Scientist: What is the target?

Colleague: It is the mono-oxygenase YdhR from Actinomycetes, possibly just one domain of it. The site spans strand residues, several helical stretches and the neighbouring loops. The structures and outcomes here are all computational predictions, not experimental measurements.

Scientist: The binder is a 120-residue nanobody, numbered sequentially along the chain rather than by an antibody scheme.

Target sequence: MYLQFVLWDLSKSDVSVEDLRGYLRDYAVEAYSRLPGMRLKMWFANPERQVWGAVYLWDGAEYMDGPARVSRAVRLIGYPPTSVSVFEVEAVAEGDSAYENLTALGRAFT

Starting nanobody: QVQLQESGGGLVQAGGSLRLSCAASGSLISLYSMGWYRQAPGKQRELVAHSYYGVVSKYADSVKGRFTISRDNAKNTVYLQMNSLKPEDTAVYYCNARPGPFADEPEDYWGQGTQVTVSS

The predicted pose of the binder on its target:
């Protein structure tokens, strides 16, 4: 099981975090939800620092190529990520959260 | 866009070794899942080895234990060490980069290829 981080510096892009929230609502969350071997993806941002990113939890390394078929991020942002980092998962704890599931959570949906 | 240039191919006797290099420019190999493929005349291109961001590597069954993929991010270069070569390893070898999380289209980036010929 593998954890993957992808980060963009938006400072040279014509798109904003709010534009990318629209991309999430209108397309990306649904499109990524169908990817094989993707246990979870969370997108995150810091608008003040102009950072956009995501973290994936993959069942196996062979699934990491799947986003190439659905991602529109390079076209929207205009350039490749600042960084891609991958780690093998050493352990997982699933805690006692107030949320029974993560569906429809996040700033793009509020 | 990343551009890939293979080198290190040539003619070698069975049982010999070669080291292929793939120099990348225009982007950093650390952003890509990197691999080697080969194509013999009249055959389909087949996977030889793939490095998922340097964390895990996968190999075709026919090359396991003989071939090793590696990368040097500082030199922006991917390598294929090929040991115990057999005549059936004769092919054009291609370097491949997959832009996984950021591609707009489902196409990989490919080098021009380097010929490897293994004689009996």
């Amino acid at each position: 099981m593998y954890l993957q981080f992808v980060l963009w510096d938006l400072s040279k892009s014509d798109v904003s975090v709010e534009d990318l929230r629209g991309y999430l609502r209108d397309y990306a969350v649904e499109a990524y939800s169908r990817l094989p071997g993707m246990r979870l993806k969370m997108w995150f941002a810091n608008p003040e620092r102009q950072v956009w990113g995501a973290v994936y939890l993959w069942d196996g390394a062979e699934y990491m190529d799947g986003p190439a078929r659905v991602s529109r991020a390079v076209r929207l942002i205009g350039y490749p990520p600042t960084s891609v980092s991958v780690f093998e998962v050493e352990a997982v704890a699933e805690g006692d959260s107030a949320y029974e599931n993560l569906t429809a959570l996040g700033r793009a949906f509020t | 866009q990343v551009q890939l240039q293979e080198s290190g191919g040539g003619l070698v006797q069975a049982g010999g070794s070669l080291r292929l290099s793939c120099a990348a420019s225009g982007s950093l190999i650390s952003l890509y899942s990197m691999g080697w493929y080969r194509q013999a005349p009249g055959k389909q291109r087949e996977l030889v080895a793939h490095s998922y961001y340097g964390v895990v590597s996968k190999y075709a069954d026919s090359v396991k234990g003989r071939f090793t993929i590696s990368r040097d991010n500082a030199k922006n270069t991917v390598y294929l060490q090929m040991n115990s070569l057999k005549p059936e390893d004769t092919a054009v070898y291609y370097c491949n980069a997959r832009p996984g999380p950021f591609a707009d289209e489902p196409e990989d980036y490919w080098g021009q290829g380097t010929q490897v010929t293994v004689s009996s």

How does it sit?

Colleague: In the computed model, the nanobody's CDR1 and CDR2 lie against target strand residues such as Val84 and Val86 and the helix around Glu62, while CDR3 reaches toward the target's Trp8, Val74 and Arg75.

Scientist: The first step is A103G in CDR3, where the nanobody's alanine rests on the target's Ala68. What happens?

Colleague: It is expected to enhance affinity, and becomes the current lead. Gly103 only grazes the target's Ala68 and Ser71, so contacts don't explain the gain. Perhaps glycine lets the loop bend more comfortably.

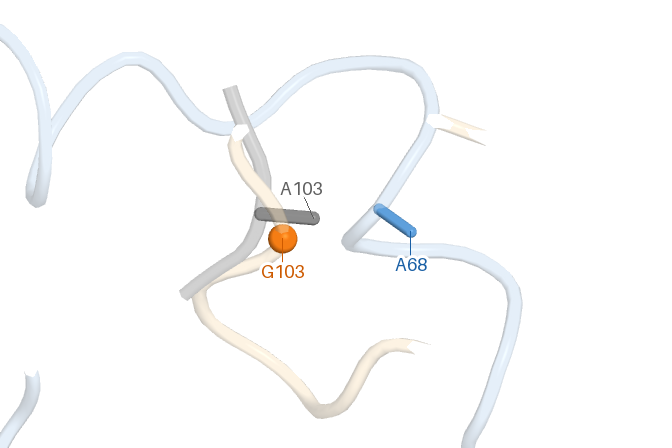
A103G beside target Ala68, with the old side chain in gray, the new in orange and target residues in blue. Only one of the repeated predictions is pictured each time, with dashes for its possible hydrogen bonds; the text follows the consensus of the predictions, so the two can differ.

Scientist: What about Y53S in CDR2? That tyrosine lies against the target's Met64, Val84 and Val86.

Colleague: The predicted loss is large, and the complex can no longer be placed reliably. Serine is probably too small and polar to cover that hydrophobic patch.

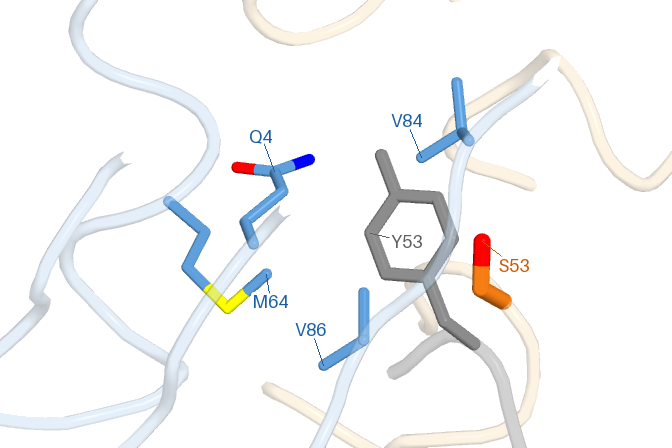
Y53S with target Gln4, Met64, Val84 and Val86.

Scientist: Then take Y53V+G100Q. It replaces the same tyrosine, along with a CDR3 glycine that just brushes the target's Ala68.

Colleague: The calculation strongly disfavors the pair and gives no trustworthy binding arrangement. Valine is hydrophobic but lacks the ring's reach, and glutamine adds bulk to the loop. Either could be responsible.

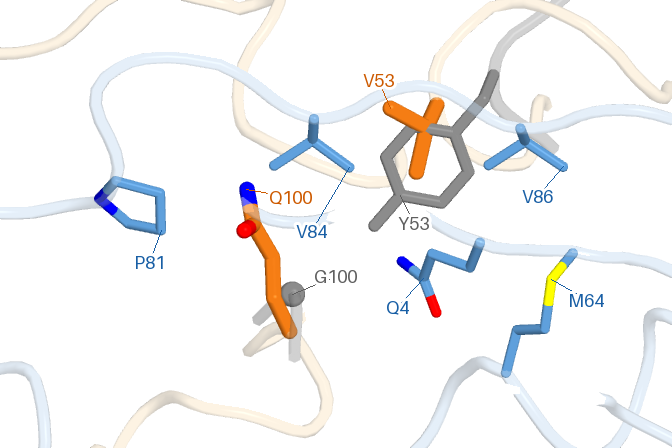
Y53V+G100Q with target Gln4, Met64, Pro81, Val84 and Val86.

Scientist: How does Y52D fare? The nanobody's Tyr52 leans on Ala61 and Glu62 of a target helix.

Colleague: It is predicted to be very damaging, with no dependable model of the complex. Aspartate would remove a broad ring and bring negative charge near Glu62, and both plausibly hurt.

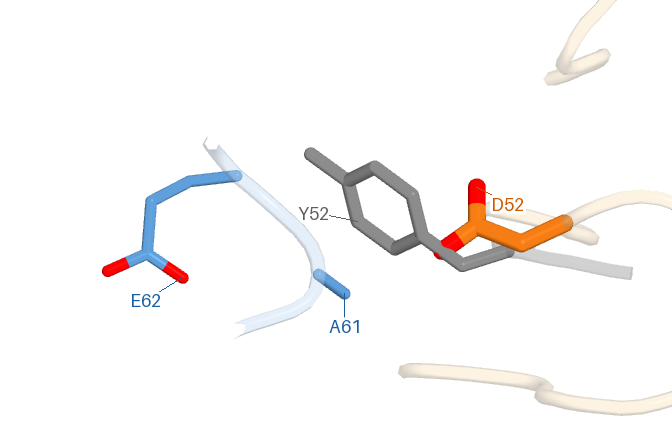
Y52D with target Ala61 and Glu62.

Scientist: And G100N alone, at the glycine that skims the target's Ala68?

Colleague: That is expected to reduce affinity sharply, and again the docking is uncertain. A residue with little contact can still matter: glycine may allow a backbone shape or a close approach that asparagine cannot.

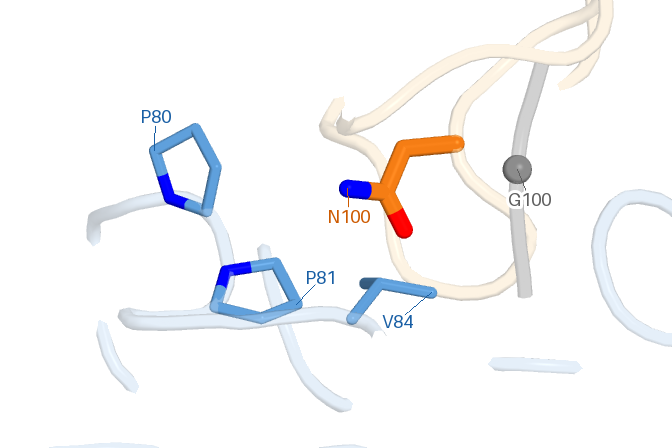
G100N with target Pro80, Pro81 and Val84.

Scientist: Next is S30D+Y52H. Ser30 in CDR1 hardly reaches the target's Val84, and Tyr52 still sits against Ala61 and Glu62.

Colleague: Together they bring a large predicted loss and leave the binding geometry unresolved. Histidine's smaller, more polar ring may be a poor stand-in for tyrosine, but the added aspartate could also be to blame.

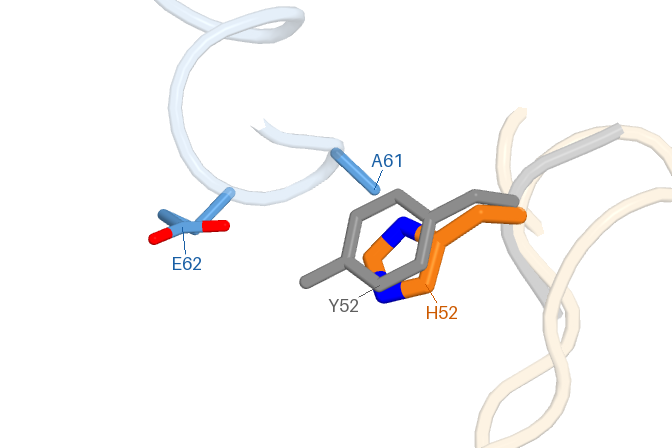
Y52H, from the S30D+Y52H pair, with target Ala61 and Glu62.

Scientist: What does F102W do? This CDR3 phenylalanine nestles among the target's Trp8, Val74, Pro80 and Pro81.

Colleague: It is strongly favored by the calculation and joins A103G in the current lead. Trp102 keeps Val74 and both prolines, gives up Trp8, and hydrogen-bonds through its backbone to the target's Ser71. Elsewhere, the nanobody's Ser33 and His50 gain hydrogen bonds to target Asp65, while Tyr53 loses Met64 and Pro101 loses Val6 and Val84. The larger ring probably suits this nonpolar area and reseats the surrounding loops.

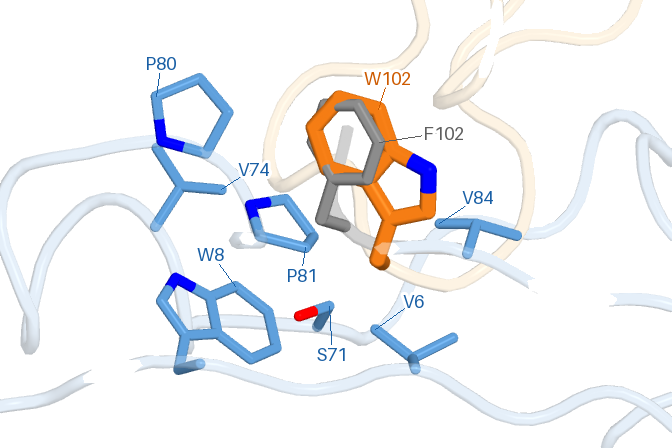
F102W with target Val6, Trp8, Ser71, Val74, Pro80, Pro81 and Val84.

Scientist: Next door there is P101G. The proline touches the target's Tyr56 and Trp58, and its backbone hydrogen-bonds to Tyr32.

Colleague: That is predicted to be tolerated, with essentially no change, so the current lead keeps proline. The Gly101 backbone bonds to target Tyr56 and to the backbone of Met64. The nanobody's Tyr53 regains Met64, Trp102 reaches Trp8 and Asp104 bonds to Ser71, but Ser33 and His50 let go of Asp65. The gains and losses seem to cancel.

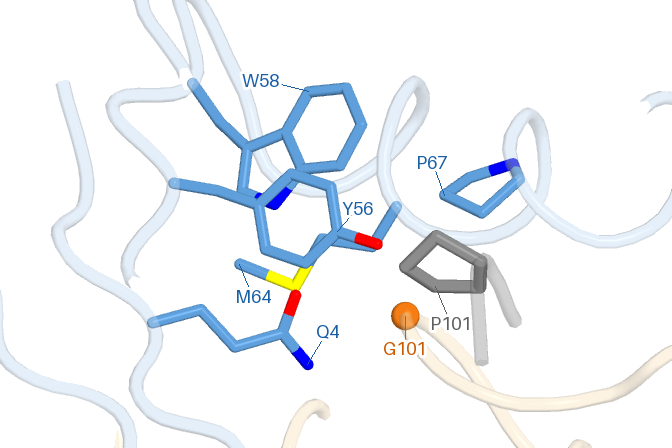
P101G with target Gln4, Tyr56, Trp58, Met64 and Pro67.

Scientist: What about G100D? In the current lead, Gly100 lightly touches the target's Met64, Asp65 and Arg69.

Colleague: The calculation disfavors it heavily and finds no convincing way for the proteins to meet. Arg69 might seem a partner for an acid, but Asp65 is also close. Repulsion could add to the cost of losing glycine's compactness.

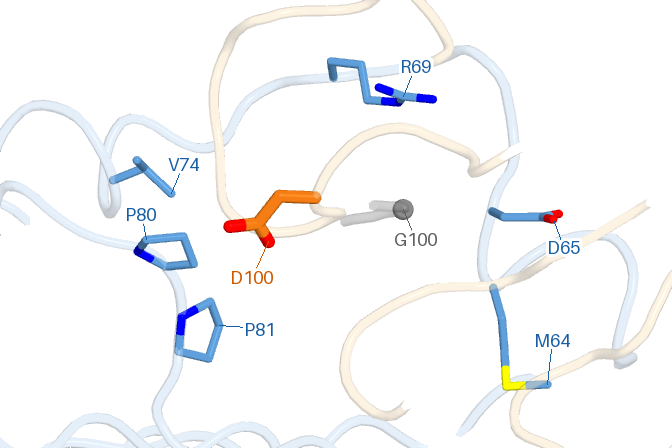
G100D laid onto the earlier design's pose, with target Met64, Asp65, Arg69, Val74, Pro80 and Pro81.

Scientist: Now P101Q+P106V replaces two CDR3 prolines. Pro101 still contacts the target's Tyr32, Tyr56 and Trp58, and Pro106 rests against Arg69.

Colleague: The pair is predicted to be advantageous, and both are carried into the current lead. Gln101 lies along target Leu35, Trp58 and Met64. Its backbone bonds to that of Met64, and its side chain bonds to the backbone of Gly66 and Ala68. Val106 keeps the Arg69 contact. The nanobody's Tyr53 recovers Met64, while Tyr52 loses it and Asp104 loses its bond to the Arg75 backbone. Glutamine's amide looks well suited to the exposed loop backbone, but neither substitution appears alone, so the credit stays with the pair.

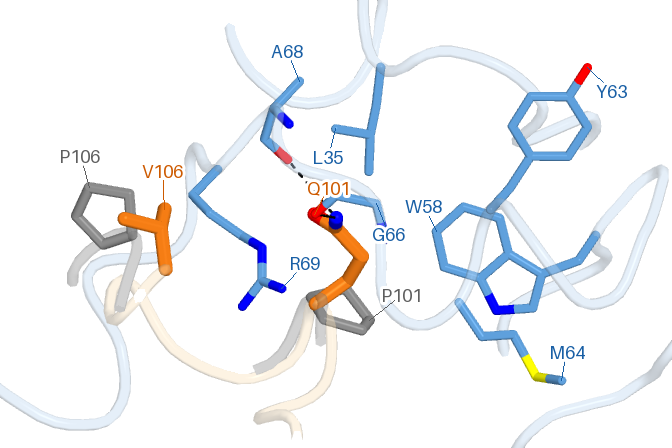
P101Q+P106V with target Leu35, Trp58, Tyr63, Met64, Gly66, Ala68 and Arg69.

Scientist: How does G100D behave in this new loop, where the glycine's backbone hydrogen-bonds to the target's Arg69?

Colleague: It is expected to reduce affinity. The nanobody shifts, with Asp100 against target Met64 and Asp65 and bonded backbone to backbone with Ala68. The nanobody's Gln101 picks up target Val6 and Tyr56, but its Ser33 loses Asp65 and its Leu31 loses Pro81. Making room for the side chain seems to cost more than the new contacts return.

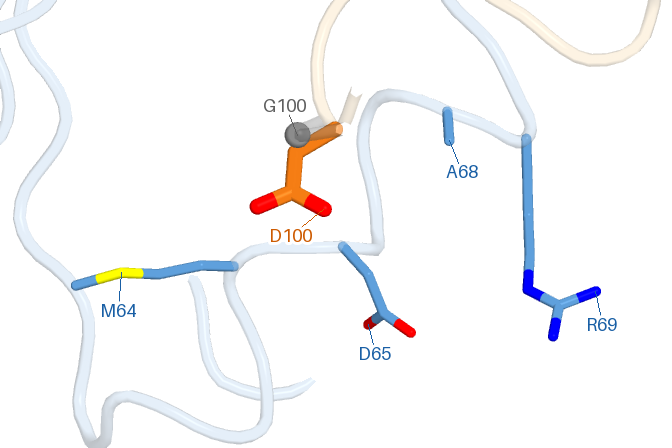
G100D with target Met64, Asp65, Ala68 and Arg69.

Scientist: And V55I in CDR2? The valine contacts the target's Tyr2 and Val86.

Colleague: Predicted affinity is about unchanged, and the current lead retains valine. Ile55 has the same partners, and the nanobody's Val56 adds a contact with target Ala61. Either branched hydrophobic residue appears to cover this spot adequately.

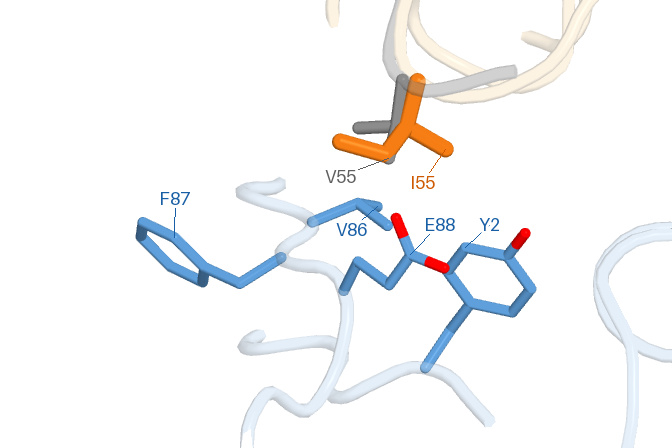
V55I with target Tyr2, Val86, Phe87 and Glu88.

Scientist: Consider G100D+Q101G. Gly100 bonds to the target's Arg69, while Gln101 touches Leu35, Trp58 and Met64 and bonds to the backbone of Met64, Gly66 and Ala68.

Colleague: This is a predicted loss. Asp100 again meets target Met64 and Asp65, with a backbone bond to Gln4. Gly101 bonds to Tyr56 and Met64, but the glutamine's side-chain contacts are gone. The nanobody's Asp104 gains contacts with target Ser71, Arg72 and Val74, while Leu31 loses Pro81 and Val84, and Ser33 loses its bond to Asp65. Moving the glycine one place along apparently does not make up for aspartate at 100.

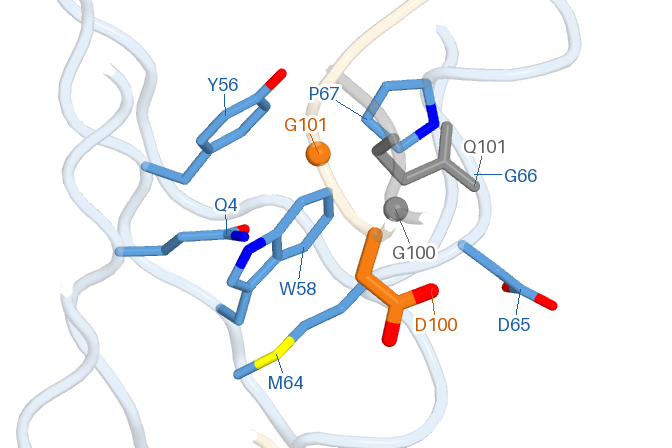
G100D+Q101G with target Gln4, Tyr56, Trp58, Met64, Asp65, Gly66 and Pro67.

Scientist: What happens with Y53R? The tyrosine currently spans the target's Met64, Val84 and Val86.

Colleague: A steep drop in affinity is predicted. Arg53 keeps both valines and forms a salt bridge with target Asp65, but leaves Met64. The nanobody's Gln101 also loses its nonpolar contact with Met64, Ser33 sits less closely on Asp65, and Leu31 loses Pro81. A salt bridge seems poor compensation for a flat ring on this hydrophobic surface, especially as the nanobody's Arg98 already pairs with Asp65.

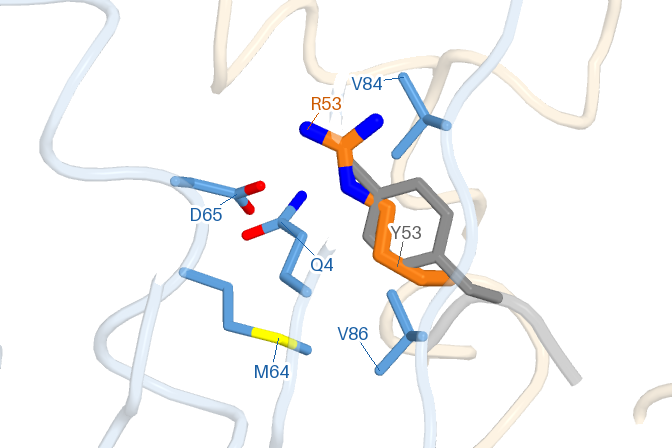
Y53R with target Gln4, Met64, Asp65, Val84 and Val86.

Scientist: How about L31G in CDR1? The leucine lies across the target's Pro81, Ser83 and Val84.

Colleague: It is disfavored by the calculation. Gly31 retains only a faint contact with Val84, so the likely cost is the lost hydrophobic cover along that strand.

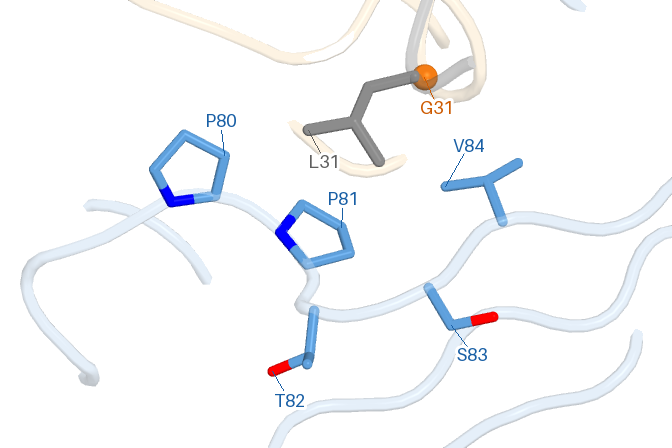
L31G with target Pro80, Pro81, Thr82, Ser83 and Val84.

Scientist: Then there is Y53W+W102K. Tyr53 covers the target's Met64, Val84 and Val86, while Trp102 contacts Val6, Val74 and Pro81 and bonds through its backbone to Ser71.

Colleague: The combination is predicted to be severely damaging. The nanobody shifts, and Trp53 holds the valines but not Met64. Lys102 keeps the Ser71 bond but turns toward target Asp65, Gly66 and Ala68, bonding to the backbone of Tyr63. The nanobody's Gln101 trades target Trp58 and the Met64 bond for Trp8 and Tyr32, its Leu31 loses Pro81, and its Lys58 gains a salt bridge to Glu62. Vacating the nonpolar site that Trp102 filled is a plausible cause, though the two effects cannot be separated.

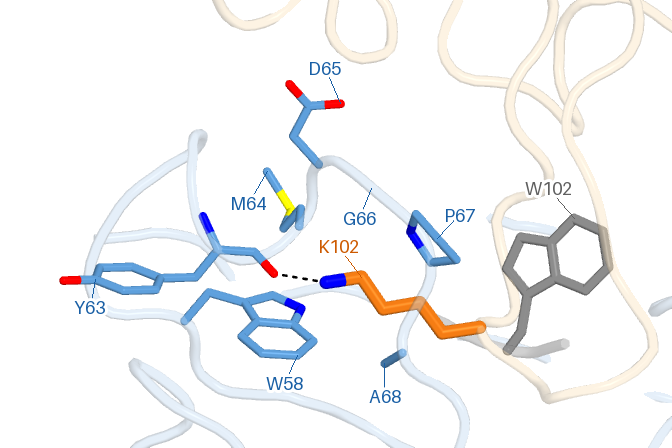
W102K, from the Y53W+W102K pair, with target Trp58, Tyr63, Met64, Asp65, Gly66, Pro67 and Ala68.

Scientist: Which design comes out best overall?

Colleague: The one carrying P101Q+F102W+A103G+P106V, all in CDR3. It is expected to bind far better than the starting nanobody, and its interface is modelled with confidence.

Final nanobody: QVQLQESGGGLVQAGGSLRLSCAASGSLISLYSMGWYRQAPGKQRELVAHSYYGVVSKYADSVKGRFTISRDNAKNTVYLQMNSLKPEDTAVYYCNARPGQWGDEVEDYWGQGTQVTVSS

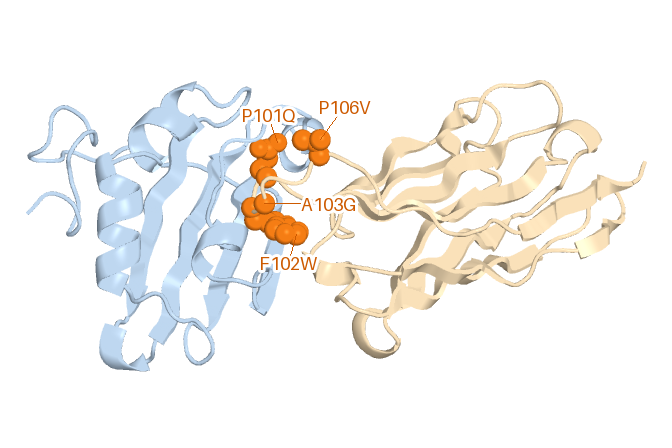
The whole final complex, with the target in pale blue, the binder in pale orange and the side chains that differ from the start as orange spheres.

Scientist: So what does this target want from a binder?

Colleague: The predictions favor broad hydrophobic cover with well-placed polar contacts. On the nanobody, that means tryptophan at 102 against target Val6, Val74 and Pro81, tyrosine at 53 over Met64, Val84 and Val86, and tyrosine at 52 along the Ala61 helix. Leucine suits position 31, and either valine or isoleucine serves at 55.

In CDR3 they favor glycine at 100 and 103, and glutamine at 101 together with valine at 106, the glutamine bonding to the target's loop backbone. In the final model, the nanobody's Ser33, His50 and Arg98 surround target Asp65, and its Asp104 pairs with target Arg75.

The calculation argues against adding a side chain at 100, stripping the one at 31, or exchanging the interface's aromatic rings for small or charged residues, even when a new salt bridge forms.